The binder covers a largely hydrophobic surface of a SpoIIAA-like protein from Gammaproteobacteria, where helices and neighboring loops present leucine, methionine and aromatic side chains. All structures and binding outcomes described here are computed predictions, with no affinity measurements behind them.

Target sequence: MLSIKKNGKNRLDIDFSGDLNGTEMEKALDDFVARSQDIEEGRMLYRIRDFHLPSFGAMMIKLSRIPELLRTMGHYDRVALLTDTDWLQTAAELEGKLFPGLDIKAFDLDEEDEAEAWLVQGVAQPA

Starting binder sequence: DDEEKLLEELEKIALKIFLIVAKQSPDFARGLLKFLSKYKGKRERKIALTLLAIFVFHNILFPPG

Backbone model:
Amino acid sequence: MLSIKKNGKNRLDIDFSGDLNGTEMEKALDDFVARSQDIEEGRMLYRIRDFHLPSFGAMMIKLSRIPELLRTMGHYDRVALLTDTDWLQTAAELEGKLFPGLDIKAFDLDEEDEAEAWLVQGVAQPA
Amino acid sequence: DDEEKLLEELEKIALKIFLIVAKQSPDFARGLLKFLSKYKGKRERKIALTLLAIFVFHNILFPPG
Repeated sequence: MLSIKKNGKNRLDIDFSGDLNGTEMEKALDDFVARSQDIEEGRMLYRIRDFHLPSFGAMMIKLSRIPELLRTMGHYDRVALLTDTDWLQTAAELEGKLFPGLDIKAFDLDEEDEAEAWLVQGVAQPA
Repeated sequence: DDEEKLLEELEKIALKIFLIVAKQSPDFARGLLKFLSKYKGKRERKIALTLLAIFVFHNILFPPG
């Protein structure tokens, strides 16, 4: 199950659990790209439950979407990843270092308040 | 020259990511080694590793079954 929700002007919240088929995945990527277009200096809260690493071959099928993903990530300054999967936390923070101007910080699933506090630092929101 | 320094920095990060992911899956480790065996040049191997590290990030954001 995947939920993508805009939570304010420059805030996107993603909640993922379980698996997506190929059609659901393509729709989720299209939604993510579309909803990111008007975001600047964005903040993302991404919650992942029940992560399963795809096979290497399955991952290679999606290679054509990488340039679009790279451009879309340029809309965000910070991503808070909430997951109880330790190796995923470490890998995600390293991935953030591949993107200039993007910080990815990992939190346990029960650390939502800490993730929120970190995520909103430096946000200016005139009414 | 500046591109080569950037590629070396990205490769270091990419190798750390791949070692973490390969530990979780023998299938990933085998696939990675087979993929890299296609690239004989040092520069080509660095680029391939960097692209695969970015690809793993894509699967973190959208981890389809």

The binder is a miniprotein of 65 residues, with three helices and a short tail. Its first helix lies along the target from Trp87 to Leu98, and its second meets target Phe56, Met59 and Met60. The third helix contacts target residues including Met59, Leu63 and Ile66, while the tail reaches target Phe16, Leu20, Leu29 and Phe32. Each mutant is made from the best design so far, called the incumbent, and compared with it.

## Mutant 1: Ser25Ile

Predicted affinity decreases sharply with Ser25Ile. Binder Ser25 sits in the loop after the first helix and only grazes target Leu53. With isoleucine there, the calculation finds no reliable binding arrangement. A branched hydrocarbon may fit this turn less well than a small polar side chain. The starting design remains the incumbent.

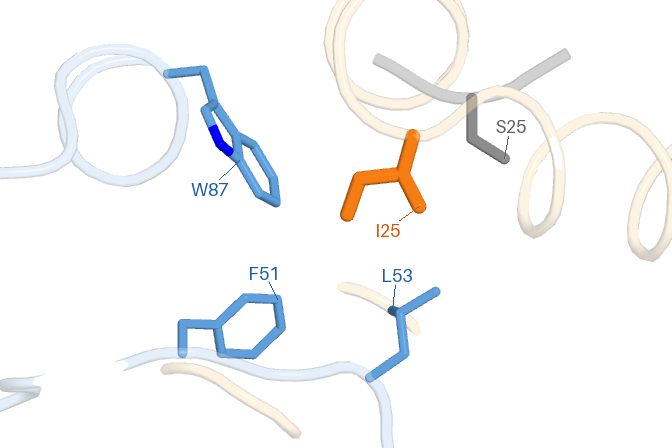
Ser25Ile near target Phe51, Leu53 and Trp87, with the old side chain gray, the new one orange and target residues blue. These views use one predicted model apiece and draw its polar contacts as dashes; only those that persist from model to model count as bonds in the text.

## Mutant 2: Leu32Tyr

Leu32Tyr leaves predicted affinity about the same and is not kept. On the binder's second helix, tyrosine rests against target Phe56, which leucine hardly reaches. However, binder Asp27 loses its hydrogen bond to the backbone of that same residue, so the gain and loss may cancel.

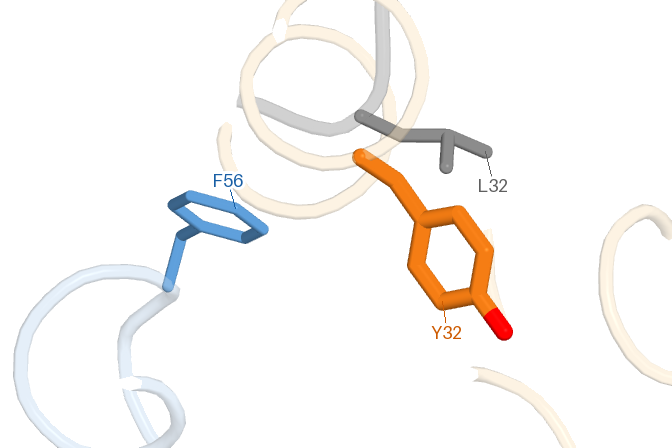
Leu32Tyr beside target Phe56.

## Mutant 3: Phe28Leu + Gly31Trp

The calculation strongly disfavors Phe28Leu + Gly31Trp. In the incumbent's second helix, Phe28 lies against target Phe56 and Met59, and Gly31 just brushes target Phe56. The mutant cannot be placed on the target with confidence. Losing an aromatic contact, crowding the site with tryptophan, or both could be responsible.

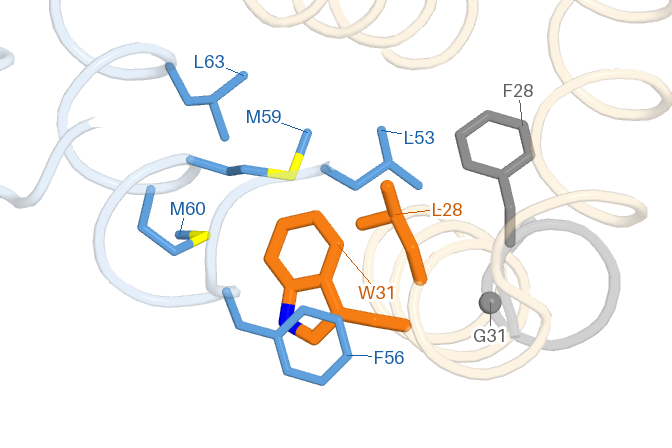
Phe28Leu + Gly31Trp with target Phe56, Met59 and Met60.

## Mutant 4: Phe55Trp

With Phe55Trp, the modelled interaction is essentially unchanged, and the incumbent stays. Phe55, on the binder's third helix, touches target Met59, Met60, Lys62, Leu63 and Ile66. Tryptophan gives up target Met60, keeps the others and hydrogen-bonds to the backbone of target Met59, apparently an even trade.

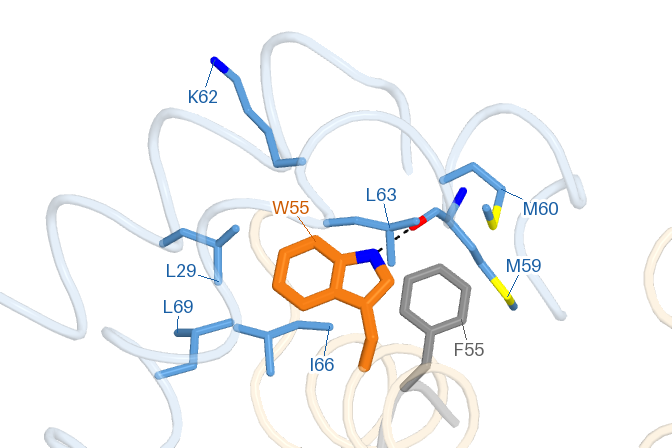
Phe55Trp among target Met59, Met60, Lys62, Leu63 and Ile66.

## Mutant 5: Phe55Asn + Gly65Asn

Predicted affinity increases greatly with Phe55Asn + Gly65Asn, and this mutant becomes the incumbent. Binder Asn55 retains the ring's contacts with target Leu63 and Ile66 and hydrogen-bonds to the backbone of target Met59. At the tail's tip, Asn65 preserves glycine's backbone hydrogen bond with target Leu20 and adds contact with target Asp19.

Elsewhere, binder Leu51 meets target Ile66, binder Ile54 meets target Leu98, and the backbone of binder His58 bonds to target Lys62. A smaller residue at binder position 55 may let the third helix settle more closely. Its hydrogen bond alone is an unlikely explanation, since tryptophan makes one too, and neither replacement can be credited separately.

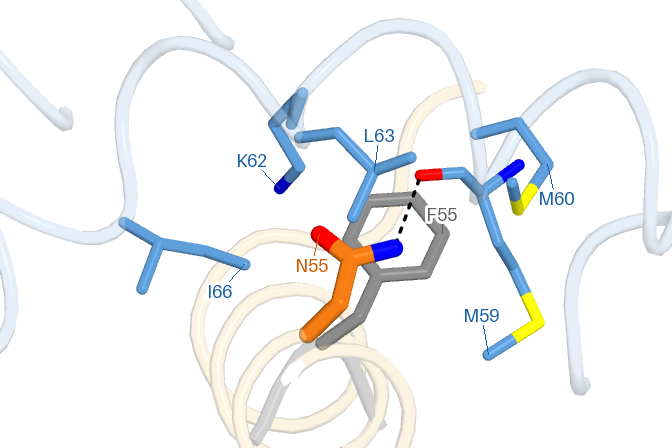
Phe55Asn with target Met59, Leu63 and Ile66.

## Mutant 6: His58Phe

His58Phe is neither favored nor disfavored by the calculation, so histidine stays. From the binder's third helix, His58 touches target Leu29, Lys62, Arg65 and Leu69. Phenylalanine keeps target Leu69 and exchanges the rest for target Met73 and Phe99. These hydrophobic partners plausibly compensate for the contacts it leaves behind.

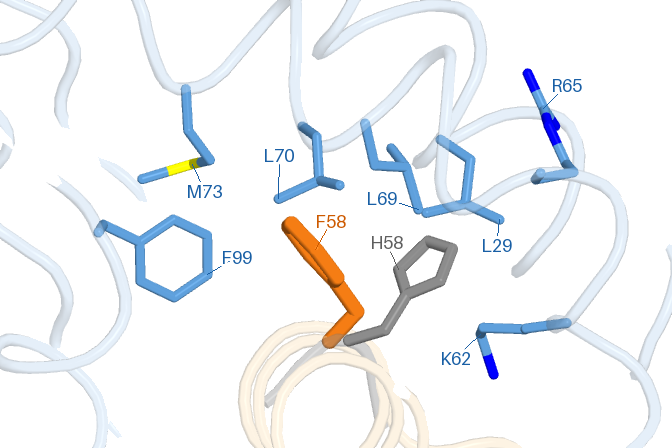
His58Phe among target Lys62, Arg65, Leu69, Met73 and Phe99.

## Mutant 7: Pro63Leu

The modelled interaction gets much weaker with Pro63Leu. In the binder's tail, proline nestles against target Phe16, Phe51 and Pro54, whereas leucine moves to target Met25, Ala28 and Leu29. Binder Phe62 gains partners, but binder Leu51, Ile54 and Val56 lose contacts. Proline's rigid ring may hold the tail on a path that also suits the third helix.

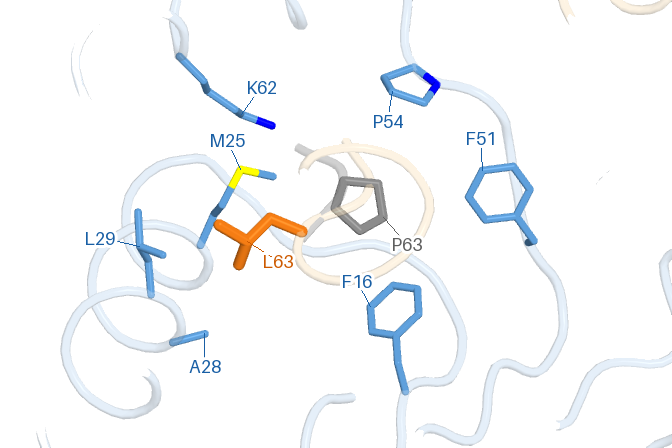
Pro63Leu with target Phe16, Met25, Ala28, Leu29, Phe51 and Pro54.

## Mutant 8: Ile54Val

Ile54Val decreases predicted affinity. Ile54, on the binder's third helix, spans target Ile66, Leu70, Leu98 and Phe99. Valine, one carbon smaller, no longer reaches the latter pair, and binder His58 loses its backbone hydrogen bond to target Lys62. This hydrophobic patch seems to need isoleucine's extra reach.

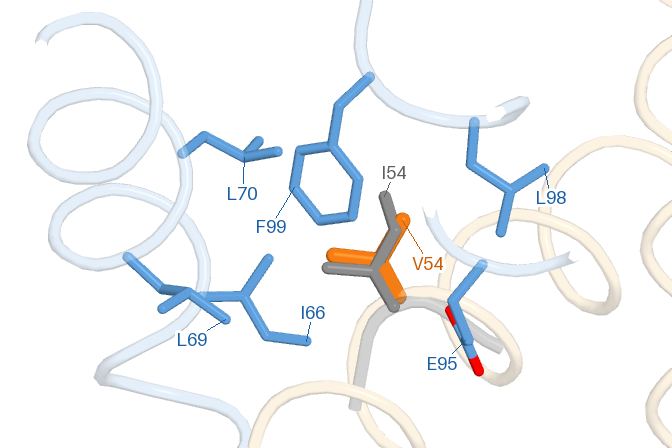
Ile54Val among target Ile66, Leu70, Leu98 and Phe99.

## Mutant 9: Gln24Met + Phe57Tyr

Gln24Met + Phe57Tyr is heavily disfavored by the calculation. In the incumbent, Gln24 on the first helix leans on target Trp87, while Phe57 on the third sits among target Met73, Glu95, Phe99 and Ile104. No trustworthy complex emerges for the mutant. Burying a tyrosine hydroxyl in mostly nonpolar surroundings could be costly, although the methionine may also contribute.

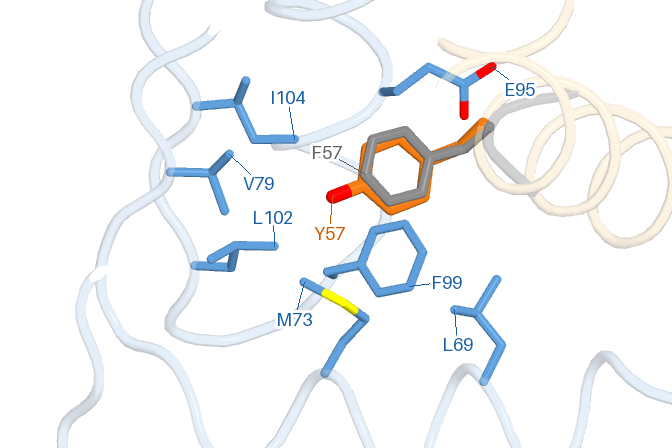
Phe57Tyr with target Met73, Glu95, Phe99 and Ile104.

## Mutant 10: Leu32Val + Asn59Leu

A large decrease in predicted affinity follows Leu32Val + Asn59Leu. Binder Val32 makes fuller contact with target Phe56 than leucine does. On the third helix, Leu59 still touches target Met59 but cannot reproduce asparagine's hydrogen bond to its backbone. Binder Asp27 also loses its bond to target Phe56. The lost polar contacts may outweigh the added packing, though the two replacements' effects cannot be separated.

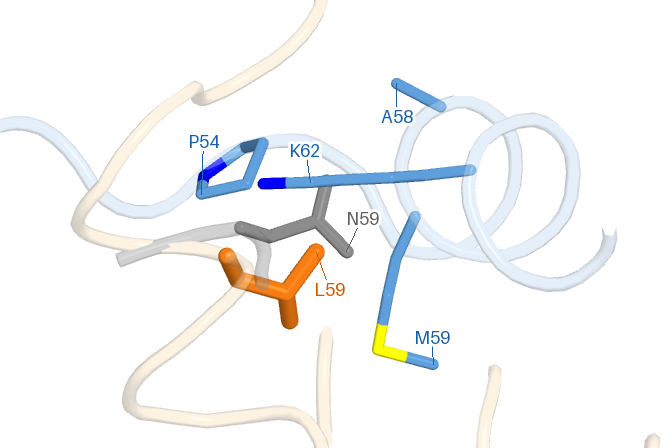
Asn59Leu near target Pro54, Ala58, Met59 and Lys62.

## Mutant 11: Lys16Trp + Ile20Tyr

Lys16Trp + Ile20Tyr makes the modelled interaction far weaker. Along the binder's first helix, Lys16 rests on target Leu94, and Ile20 fits against target Trp87, Thr90 and Ala91. The mutant's position on the target is too uncertain to assign new contacts. Two large rings a helical turn apart may be more than this face can accommodate.

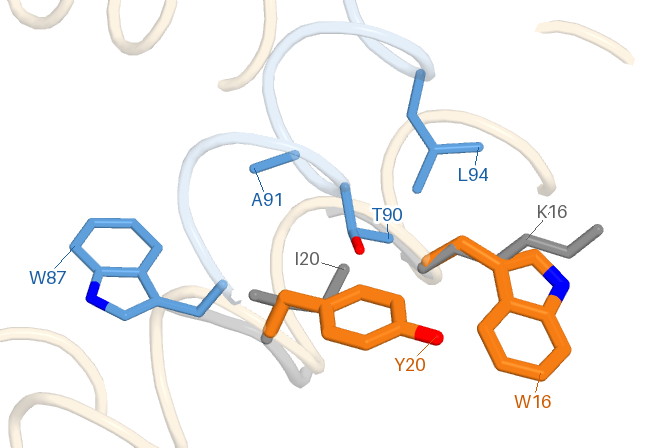
Lys16Trp + Ile20Tyr opposite target Trp87, Thr90, Ala91 and Leu94.

## Mutant 12: Gly31Glu + Pro64Ser

Predicted affinity holds roughly level with Gly31Glu + Pro64Ser, and the pair is not adopted. Binder Glu31 makes more contact with target Phe56, while binder Asp27 loses its hydrogen bond there. In the tail, Pro64 touches target Pro54 and Ala58; serine instead meets target Leu20, Asn21 and Met25 and hydrogen-bonds to target Lys62. A flat result for a pair can mean two neutral changes or two opposing ones.

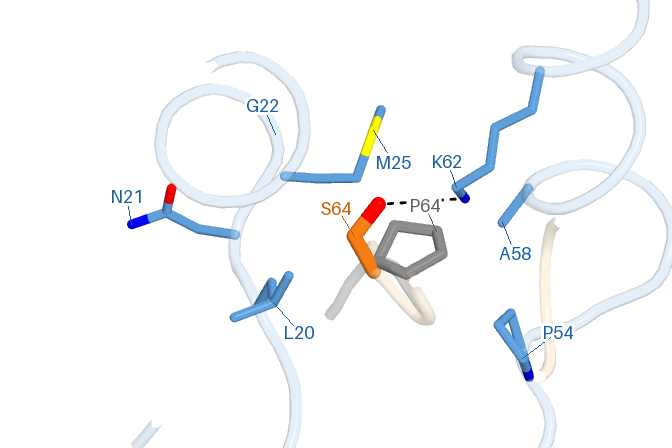
Pro64Ser with target Leu20, Asn21, Met25 and Lys62.

## Mutant 13: Pro64Ser

On its own, Pro64Ser is favored by the calculation and joins Asn55 and Asn65 in the incumbent. Serine again trades proline's contacts for target Met25 and a hydrogen bond to target Lys62. A small polar residue may suit this spot beside a lysine. Comparison with the preceding mutant suggests that Gly31Glu cancels the benefit, perhaps by disturbing binder Asp27.

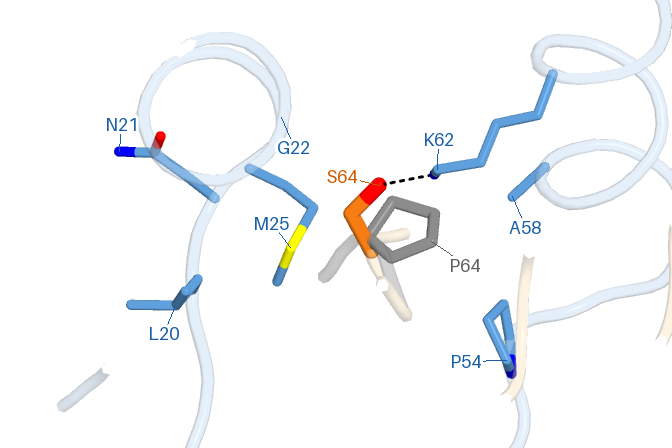
Pro64Ser near target Met25, Pro54, Ala58 and Lys62.

## Mutant 14: Ala53Lys

Ala53Lys brings a steep decrease in predicted affinity. Ala53, on the binder's third helix, makes only glancing contact with target Glu95 and Leu98, and the lysine mutant has no dependable bound model. Despite the nearby glutamate, there is probably too little room for a long, charged side chain. Sparse contact need not mean free space.

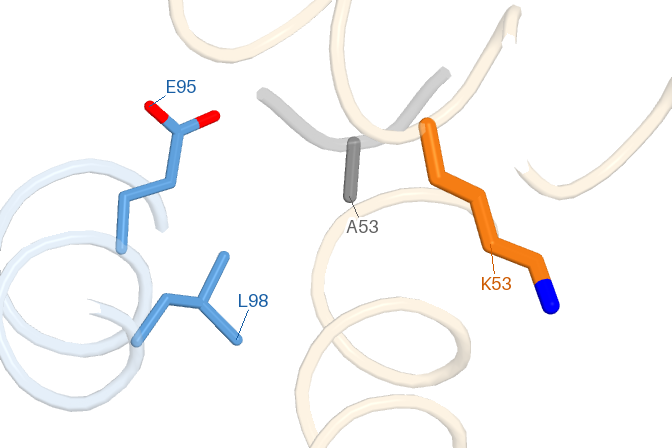
Ala53Lys beside target Glu95 and Leu98.

## Mutant 15: Lys16Arg + Ile20Met

With Lys16Arg + Ile20Met, the modelled interaction gets weaker. Binder Arg16 maintains lysine's contact with target Leu94, but binder Met20 touches only target Thr90, losing target Trp87 and Ala91. The contacts suggest that compact, branched isoleucine fits better here, although a cost from arginine cannot be excluded.

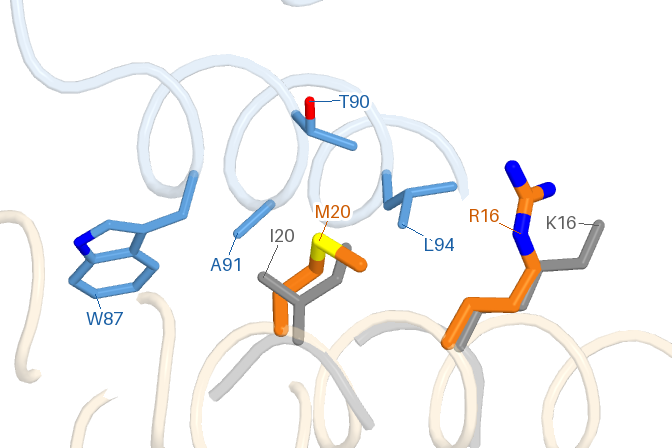
Lys16Arg + Ile20Met with target Trp87, Thr90, Ala91 and Leu94.

## Mutant 16: Asn59Tyr + Phe62Tyr

Asn59Tyr + Phe62Tyr is strongly disfavored by the calculation. Binder Tyr59 spreads over more of the target, and its hydrogen bond shifts from the backbone of target Met59 to that of target Ala58. Binder Tyr62 keeps phenylalanine's hydrophobic partners and adds target Leu2 and Ile4, but loses a backbone hydrogen bond to target Lys62. The broader contact does not explain the outcome; displaced hydrogen bonds or a hydroxyl among nonpolar residues might.

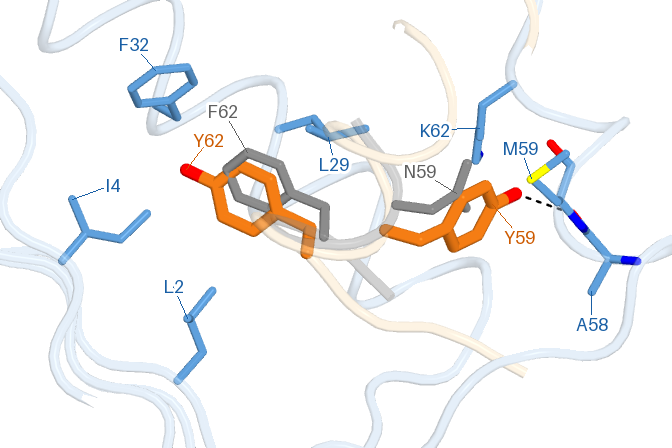
Asn59Tyr + Phe62Tyr with target Leu2, Ile4, Ala58, Met59 and Lys62.

## Mutant 17: Leu32Gly

The modelled interaction gets stronger with Leu32Gly, which is carried forward. Like leucine, glycine scarcely meets target Phe56, so local contacts do not explain the gain. Elsewhere, binder Ile17 picks up target Leu98 and binder Leu52 picks up target Met60, while binder Ile54 loses target Phe99. Removing the side chain may let the helices shift slightly.

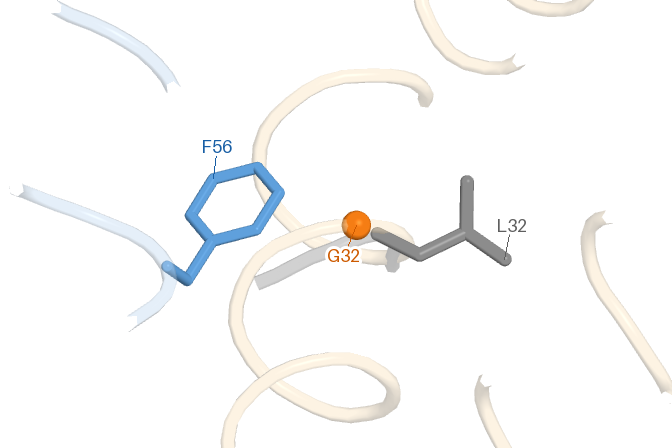
Leu32Gly beside target Phe56.

## The resulting design

The best design overall carries Leu32Gly + Phe55Asn + Pro64Ser + Gly65Asn. The calculation favors it by a wide margin over the start and models its interface with confidence.

Final binder sequence: DDEEKLLEELEKIALKIFLIVAKQSPDFARGGLKFLSKYKGKRERKIALTLLAINVFHNILFPSN

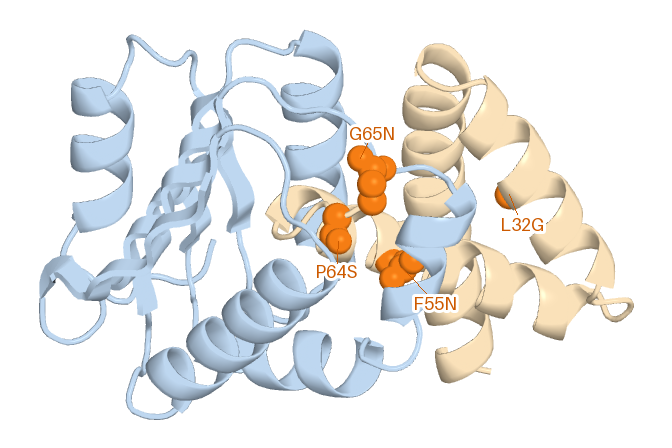
The whole final complex, with the target pale blue, the binder pale orange and side chains that differ from the start as orange spheres.

## What this target wants from a binder

The predictions favor closely fitted hydrophobic side chains across most of the interface. On the binder's first helix, Leu10, Ile13, Ile17 and Ile20 cover the target from Trp87 to Leu98. On the second, Phe28 lies against target Phe56 and Met59. On the third, Ile54 bridges target Ile66 and Leu98, and Phe57 sits by target Met73, Phe99 and Ile104. In the tail, Phe62 meets target Leu29 and Phe32, and Pro63 meets target Phe16, Phe51 and Pro54.

Among these, the favored design places small polar residues. Binder Asn55 and Asn59 both hydrogen-bond to the backbone of target Met59, and Ser64 and Asn65 finish the tail. The tail's exact partners are less certain: in the final model, binder Ser64 no longer bonds to target Lys62, and binder Asn65 has moved to target Pro54 and Ser55. The predictions also favor keeping things small at binder positions 25, 31, 32 and 53.

The single replacements to avoid, according to the calculation, are isoleucine at binder position 25, lysine at 53, valine at 54 and leucine at 63. Evidence from pairs also cautions against large rings at binder positions 16, 20 and 31, tyrosine at 57 or 62, and replacing Ile20, Phe28 or Asn59. On this surface, predicted affinity appears to depend more on fit and well-placed hydrogen bonds than on added bulk.